# Designing a minibinder against a bacterial isomerase

The target is (4S)-4-hydroxy-5-phosphonooxypentane-2,3-dione isomerase, a bacterial enzyme. Its site spans strands, loops and helices, where charged side chains lie among prolines and other nonpolar groups.

Target sequence: MSSMFVALISIKVKPEYVAQFVEATLDNVRNSVQEPGILRFDFIQQADDPTRFVLIEAYRNPEAPAAHRETAHYQRWRDTVSDWMAEPRTALKYQQIYPPDEAGWQYPKP

The binder has 65 residues arranged in three helices.

Starting sequence: QSIFEIINESELALKQRLQELKKEAEAAGSEEAKALAEFLKEILNGDAIDNFFDELWARAMKAQQ

Predicted starting complex, target first:
């Protein structure tokens, strides 16, 4: 049985900080995808509301989020974007149904 | 109601309730209320709630094995 799970993080930022939020979050994403406990870390913007974003975070095991939060890139992100939030971020956790395994959730290799 | 459903619902409900409390503290206007609002902003924008519920999720997954 796989112990992986997926977290969907919903974020709304203040309009004047959208461009800065994207830049800061790309730094976090590019580093996070190199963590051994992270299968993928997708970052998407809502098509009809540019202030709204979702992070799709697939973790290899339940201990991986704690490891992620100990990284310098996460802590830099947290401290940088904290005042740009228009509302508190939310998180919902999911068990994958499809793809059924870790291999399907990892980014393809170049 | 599954243990995982309860965890997800509890996290959302706590964040919602703390945001309501922060708004009331901001409206109250006293120095103590401002301090409470700043504390709640730190909790809501930081990772304390995330850390607690991620730990809870991890323990729930172990309990199901």
């Amino acid at each position: 049985m796989s112990s992986m799970f997926v977290a969907l993080i919903s974020i709304k930022v203040k309009p004047e900080y959208v461009a800065q939020f994207v830049e800061a979050t790309l730094d976090n994403v590019r580093n996070s995808v190199q963590e051994p406990g992270i299968l993928r870390f997708d970052f998407i913007q809502q098509a009809d509301d540019p202030t709204r974003f979702v992070l799709i975070e697939a973790y290899r095991n339940p201990e991986a989020p704690a490891a992620h939060r100990e990284t310098a890139h996460y802590q830099r992100w947290r401290d940088t974007v904290s005042d740009w939030m228009a509302e508190p971020r939310t998180a919902l956790k999911y068990q994958q149904i499809y793809p059924p395994d870790e291999a399907g959730w990892q980014y393809p290799k170049p | 109601q599954s243990i995982f459903e309860i965890i997800n619902e509890s996290e959302l409900a706590l964040k919602q309730r703390l945001q309501e409390l922060k708004k009331e503290a901001e409206a109250a206007g006293s120095e103590e209320a401002k301090a409470l609002a700043e504390f709640l902003k730190e909790i809501l924008n930081g990772d304390a709630i995330d850390n607690f519920f991620d730990e809870l999720w991890a323990r729930a997954m172990k309990a199901q094995q």

Helix 1 runs along target residues Pro88 to Lys93, helix 2 meets target Ser82, Asp83 and Pro88, and helix 3 stretches from target Arg78 past Arg69 to Pro62 and Phe5.

Each trial mutates the binder and compares it with the reference, meaning the best design so far. All structures and outcomes here are computed predictions about the interface, not measurements.

## The turn between helices 2 and 3, and the flanking helices

Q: What does Asp47→Asn do at the beginning of helix 3?

A: It underperforms in silico. Asp47 forms a salt bridge with target Arg78, hydrogen-bonds to target Tyr74 and rests against target Arg69. Asparagine has a similar shape but no charge, which probably suits these arginines less well. The mutant cannot be placed reliably, so its contacts are unknown.

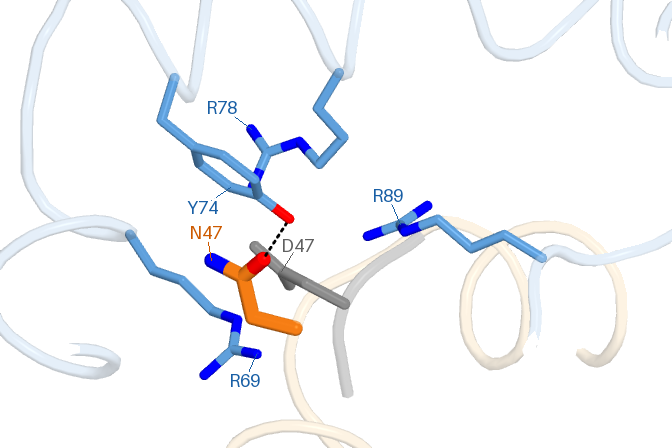
Asp47→Asn is shown with the old side chain in gray, the new one in orange, and target Arg69, Tyr74, Arg78 and Arg89 in blue. In every panel, a dashed line is a polar contact in that particular model; only those that persist from model to model count as bonds in the text.

Q: How does Asn45→Ser, at the end of helix 2, compare?

A: It scores about level with the reference and is not kept. Asn45 hydrogen-bonds to the backbone of target Ser82 and, through its own backbone, to target Arg89. The shorter serine only grazes them. Elsewhere, binder Asp47 gains a salt bridge to target Arg89 and binder Gln64 a hydrogen bond to target Gln95, which may compensate.

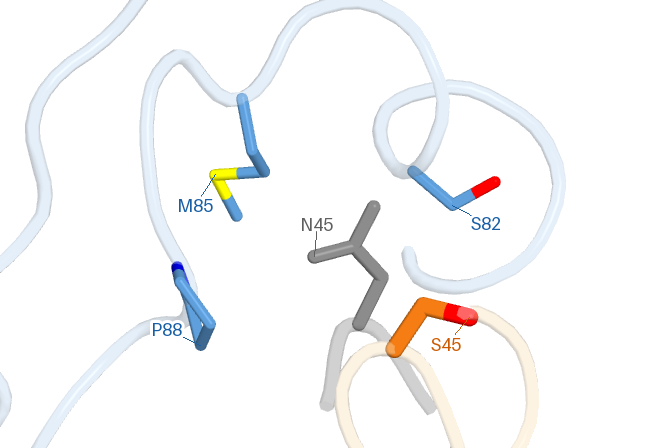
Asn45→Ser is shown beside target Ser82, Met85 and Pro88.

Q: What follows from Gly46→Gln + Ala58→Leu, in the turn and late in helix 3?

A: Predicted affinity decreases. In the reference, the Gly46 backbone hydrogen-bonds to target Arg89, and Ala58 sits against target Pro62. Both mutations add bulk where a small residue meets the target, so crowding is plausible. The modelled arrangement is uncertain, however, and neither mutation can be singled out.

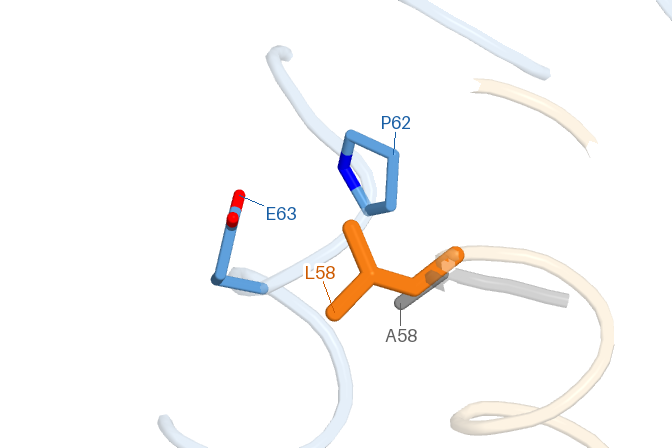
Ala58→Leu is shown with target Pro62 and Glu63.

Q: What about Lys15→Asn + Ala58→Leu, pairing that leucine with a change in helix 1?

A: This pair also scores below the reference. Lys15 donates a hydrogen bond to the backbone of target Arg89, which asparagine may be too short to reach, though no dependable complex emerges to confirm this. Leu58 is common to both pairs, making it a suspect, but it is never tested alone.

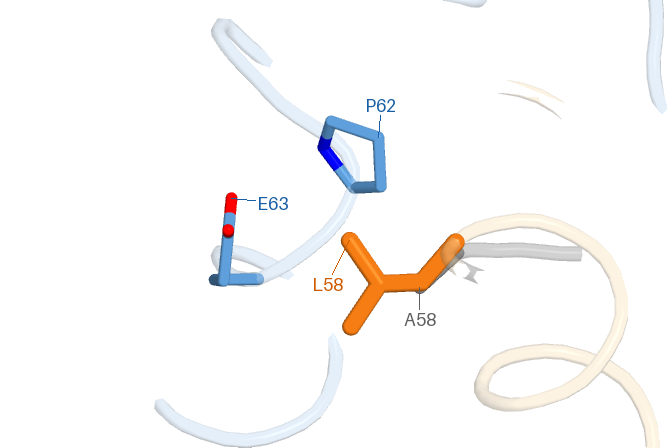
Target Pro62 and Glu63 appear beside Ala58→Leu.

Q: How does the turn respond to Gly46→Trp alone?

A: The modelled interaction gets weaker. The backbone hydrogen bond to target Arg89 disappears, and the large indole ring finds no lasting partner. Glycine can adopt backbone angles that are costly for other residues, so the replacement may distort the turn.

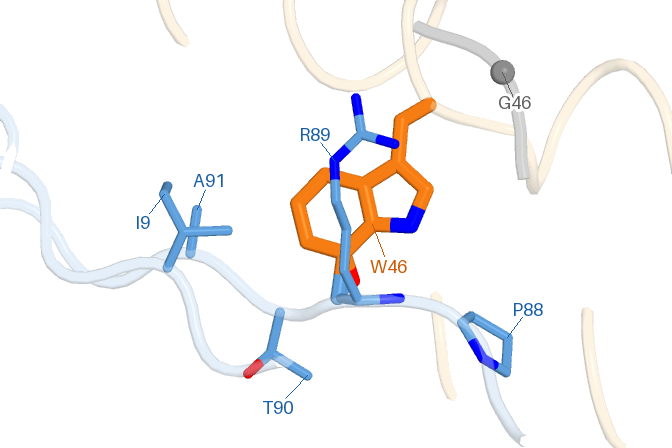
Gly46→Trp is shown with target Ile9, Pro88, Arg89, Thr90 and Ala91.

## The target's Pro88 loop and nearby arginines

Q: What happens with Gln19→Asn in helix 1?

A: It outperforms the starting design in silico and becomes the reference. Both amides lie against target Pro88, while binder Asp47 loses its hydrogen bond to target Tyr74 in the mutant. The shorter side chain may give up less freedom on binding, but the contacts do not explain the gain.

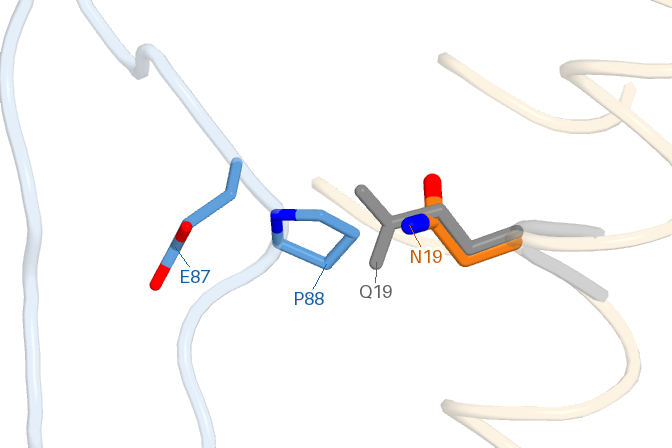
Gln19→Asn is shown next to target Glu87 and Pro88.

Q: How does helix 3 fare with Asp47→Tyr + Trp57→Phe?

A: The design scores far below the reference, and its placement is unreliable. Tyrosine removes the charge that pairs Asp47 with target Arg78 and adds a bulky ring. Phenylalanine offers less surface than Trp57, which leans on target Phe5 and Lys93. The earlier Asp47→Asn result suggests that lost charge contributes, though both mutations could matter.

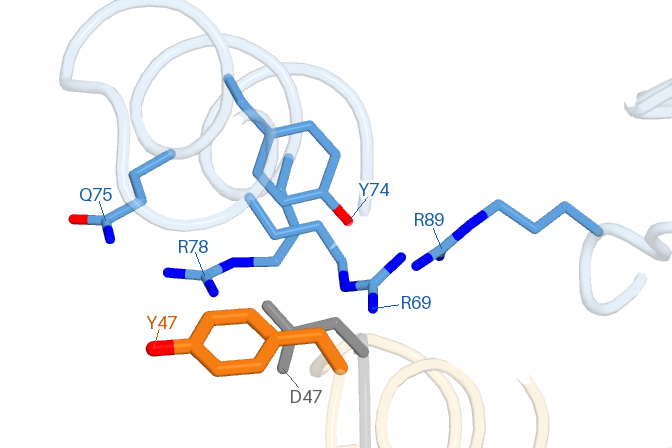
Asp47→Tyr is shown among target Arg69, Tyr74, Gln75, Arg78 and Arg89.

Q: What is the effect of Lys15→Gly + Asp50→Glu, in helices 1 and 3?

A: By the model, this design is less likely to bind. Glu50 keeps the aspartate's salt bridge to target Arg89 and adds another to target Arg69. Gly15, however, loses the hydrogen bond to the target backbone, and binder Met61 loses contact with target Phe5. Glycine also tends to destabilize helices, so these costs may outweigh the added charge pairing.

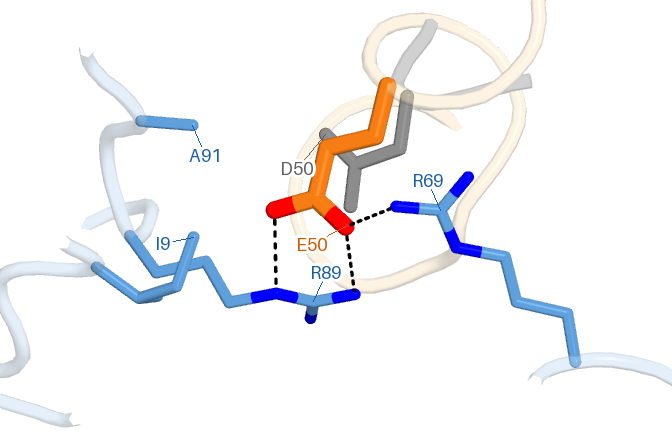
Asp50→Glu is shown with target Ile9, Arg69, Arg89 and Ala91.

Q: Where does Leu44→Ile + Asp47→Glu, on either side of the turn, leave the design?

A: It underperforms in silico. Ile44 touches target Pro88 as leucine does. Glu47 keeps the salt bridge to target Arg78 and restores the hydrogen bond to target Tyr74, while binder Asn45 gains one to target Ser82. These contacts do not account for the decline; altered branching or extra length may introduce strain.

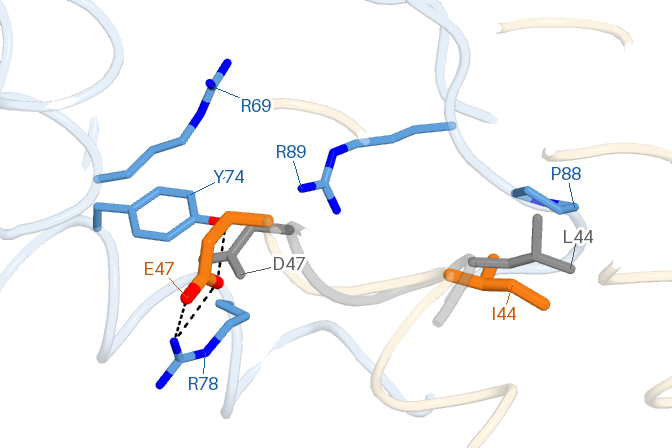
Leu44→Ile + Asp47→Glu is shown with target Arg69, Tyr74, Arg78, Pro88 and Arg89.

## Along helices 1 and 3

Q: What does Lys62→Arg do near the end of helix 3?

A: Predicted affinity is essentially unchanged, and the reference stays. Lys62 has no consistent partner here, whereas arginine forms a salt bridge with target Glu63. Charge pairs near the edge of an interface compete with water, which may be why this one brings no clear benefit.

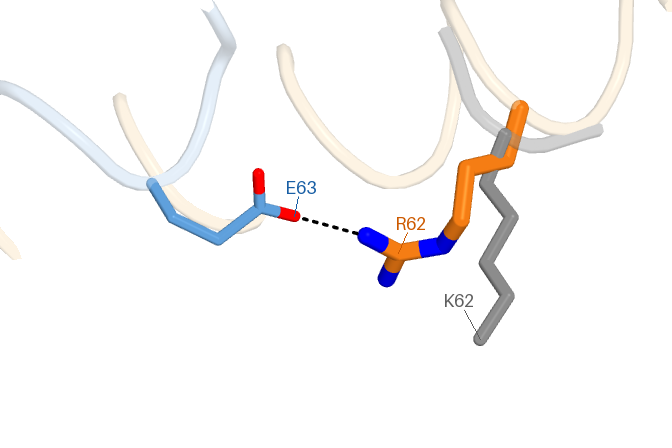
Lys62→Arg is shown with target Glu63.

Q: What comes of reversing a charge in helix 1 with Arg17→Glu?

A: The design scores about the same and is set aside. Neither side chain engages the target consistently, which fits a position outside the interface. Binder Asp47 regains its hydrogen bond to target Tyr74, with no evident advantage.

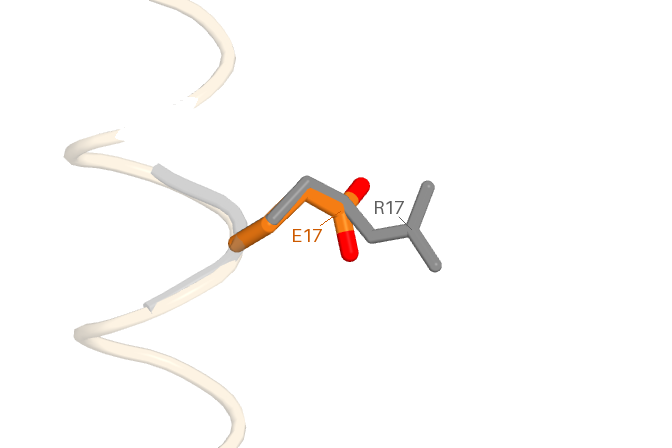
Arg17→Glu is shown with no target residue near enough to draw.

Q: How does Lys15→Ile perform on its own?

A: The modelled interaction holds steady, so lysine remains. The hydrogen bond to the backbone of target Arg89 gives way to nonpolar contact with target Pro88 and Thr90. This looks like an even trade between different ways of holding the same stretch of target.

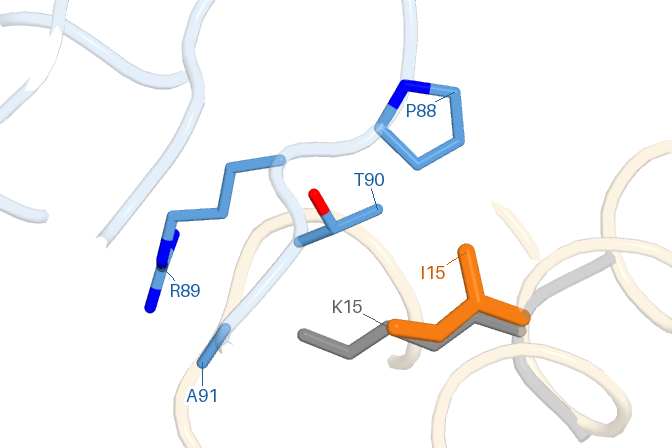
Lys15→Ile is shown against target Pro88, Arg89, Thr90 and Ala91.

Q: What results from Asn19→Glu + Asp47→Tyr + Trp57→Tyr?

A: Predicted affinity decreases sharply. In the reference, Asn19 meets target Pro88, Asp47 pairs with target Arg78, and Trp57 covers target Phe5 and Lys93. The mutant complex is too uncertain to interpret. Both designs carrying Tyr47 fall far behind, but both also replace Trp57, so the causes cannot be separated.

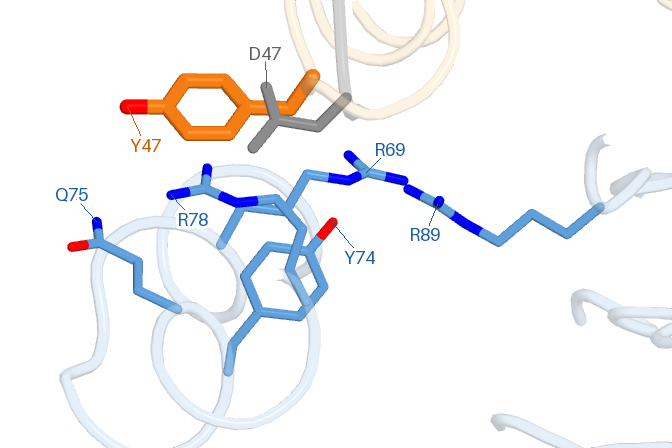
Target Arg69, Tyr74, Gln75, Arg78 and Arg89 appear around Asp47→Tyr.

Q: How does Lys15→Ile + Asp50→Ala + Leu56→Gln compare?

A: It scores above the reference, and all three mutations carry forward. Ile15 again lies against target Pro88 and Thr90. Ala50 gives up the salt bridge to target Arg89 and only brushes target Arg69, while binder position 56 has no regular target contact before or after. Binder Asn45 and Gly46 lose their hydrogen bonds to the target, and binder Asp47 recovers its bond to target Tyr74.

Since Ile15 alone is neutral, the gain presumably involves Ala50, Gln56 or the combination. Alanine favors helices and avoids the cost of stripping water from a charge, but the contacts offer no clear explanation.

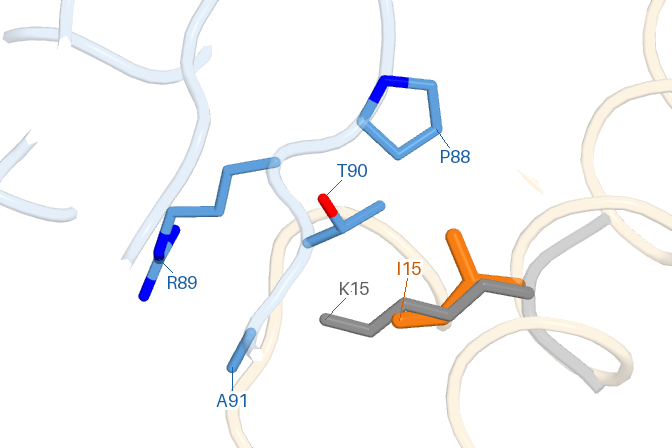
Target Pro88, Arg89, Thr90 and Ala91 appear beside Lys15→Ile.

Q: What happens with Ser10→Glu + Lys62→Arg, in helices 1 and 3?

A: Predicted affinity increases, and this design becomes the reference. Binder position 10 makes no sustained contact with either side chain. Lys62 already pairs with target Glu63 in the preceding reference, and arginine preserves that bridge. Glu10 might support its helix or complement the site's positive charges from a distance. Arg62 is neutral in an earlier background, but neither mutation is isolated in this one.

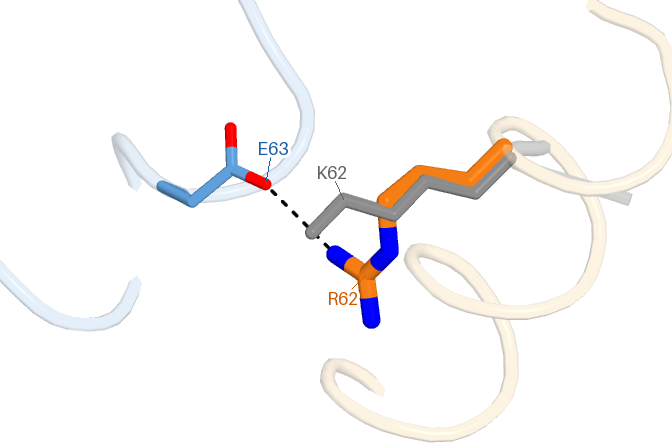
Target Glu63 appears next to Lys62→Arg.

## The binder's ends, near target Gln95 and Pro62

Q: What does Phe4→Thr do near the beginning of helix 1?

A: The modelled interaction gets weaker. In the reference, the Phe4 ring rests on target Gln95, whereas threonine makes no lasting contact. The smaller side chain probably cannot span the gap, and its branching is also less suited to a helix.

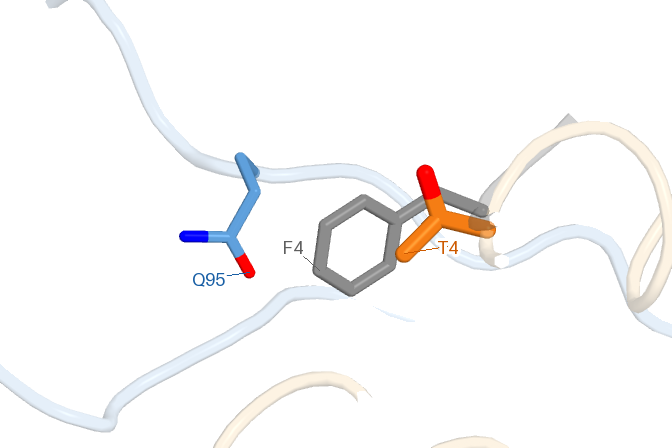
Phe4→Thr is shown with target Gln95.

Q: How about Phe4→Val + Met61→Glu, changing both ends of the chain?

A: The pair underperforms in silico. Val4 only skims target Lys93 and Gln95. Glu61 keeps contact with target Pro62 and hydrogen-bonds to target Gln95, but loses methionine's contacts with target Ser3 and Phe5. Binder Asn8 and Trp57 gain contacts without making up the difference. Reduced nonpolar coverage at either mutated position is a plausible cause.

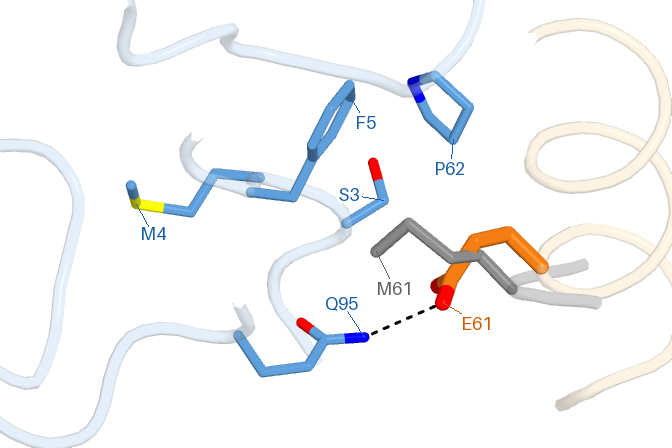
Met61→Glu is shown with target Ser3, Met4, Phe5, Pro62 and Gln95.

Q: What is the outcome of Phe4→Trp + Ala58→Tyr?

A: The design is far less likely to bind, by the model. Trp4 retains the contact with target Gln95. Tyr58 still meets target Pro62 and adds a hydrogen bond to target Glu63, but binder Arg62 loses its salt bridge to that glutamate. Tyrosine may crowd this spot and displace the arginine, although a cost from Trp4 cannot be excluded.

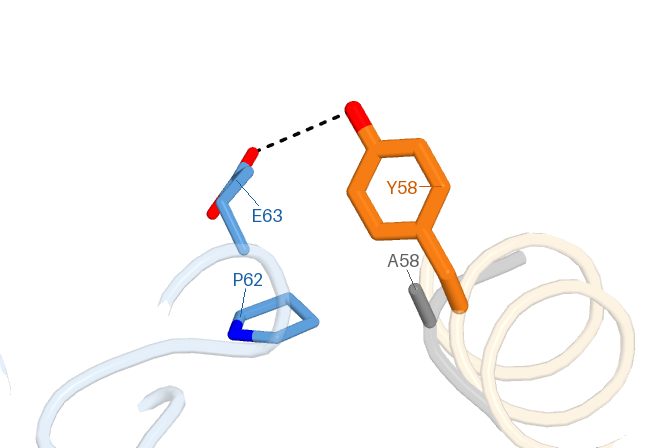
Ala58→Tyr is shown beside target Pro62 and Glu63.

## Facing target Ser82 and Arg69

Q: What does Asn45→Ser + Asn51→Asp do in helices 2 and 3?

A: It scores on a par with the reference and is not adopted. Ser45 exchanges asparagine's contact with target Ser82 for glancing contacts with target Arg78, Ser82 and Arg89. Asp51 turns a hydrogen bond to target Arg69 into a salt bridge. Since Ser45 alone is neutral in the starting design, the added charge probably offers little net benefit.

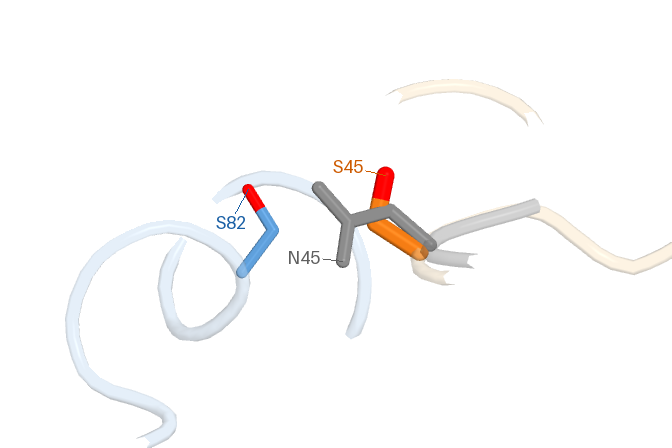
Asn45→Ser is shown with target Ser82.

## The whole interface

The best design carries Ser10→Glu + Lys15→Ile + Gln19→Asn + Asp50→Ala + Leu56→Gln + Lys62→Arg. It scores far above the starting design, and its interface is predicted with confidence.

Final sequence: QSIFEIINEEELALIQRLNELKKEAEAAGSEEAKALAEFLKEILNGDAIANFFDEQWARAMRAQQ

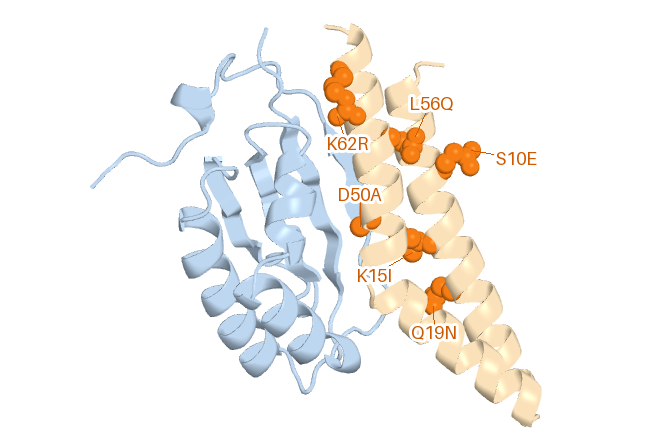
The final complex is shown with the target in pale blue, the binder in pale orange, and side chains that differ from the start as orange spheres.

The predictions favor a binder that combines well-placed acidic groups with nonpolar coverage. Aspartate is preferred at binder position 47, facing target Arg69, Tyr74 and Arg78: every design replacing it scores lower, though only asparagine is tested alone. Glycine suits the turn at position 46, and phenylalanine at position 4 reaches target Gln95. Combined mutations suggest keeping Trp57, a small Ala58 and a nonpolar Met61 over target Phe5 and Pro62.

Around target Pro88, the favored design uses Asn19, Leu44 and Ile15, although lysine does as well at position 15 when compared directly. Binder Asn8, Glu11 and Asp54 make polar contacts with target Lys93, and binder Lys41 pairs with target Asp83, but their importance is untested. Binder positions 17, 45 and 51 tolerate the polar replacements tried, position 62 accepts lysine or arginine, and position 50 need not be acidic.

The predictions argue against bulk at binder positions 46 and 58, loss of the charge at 47, and small side chains at 4. They also give little reason to add salt bridges for their own sake, since new ones repeatedly appear without raising predicted affinity.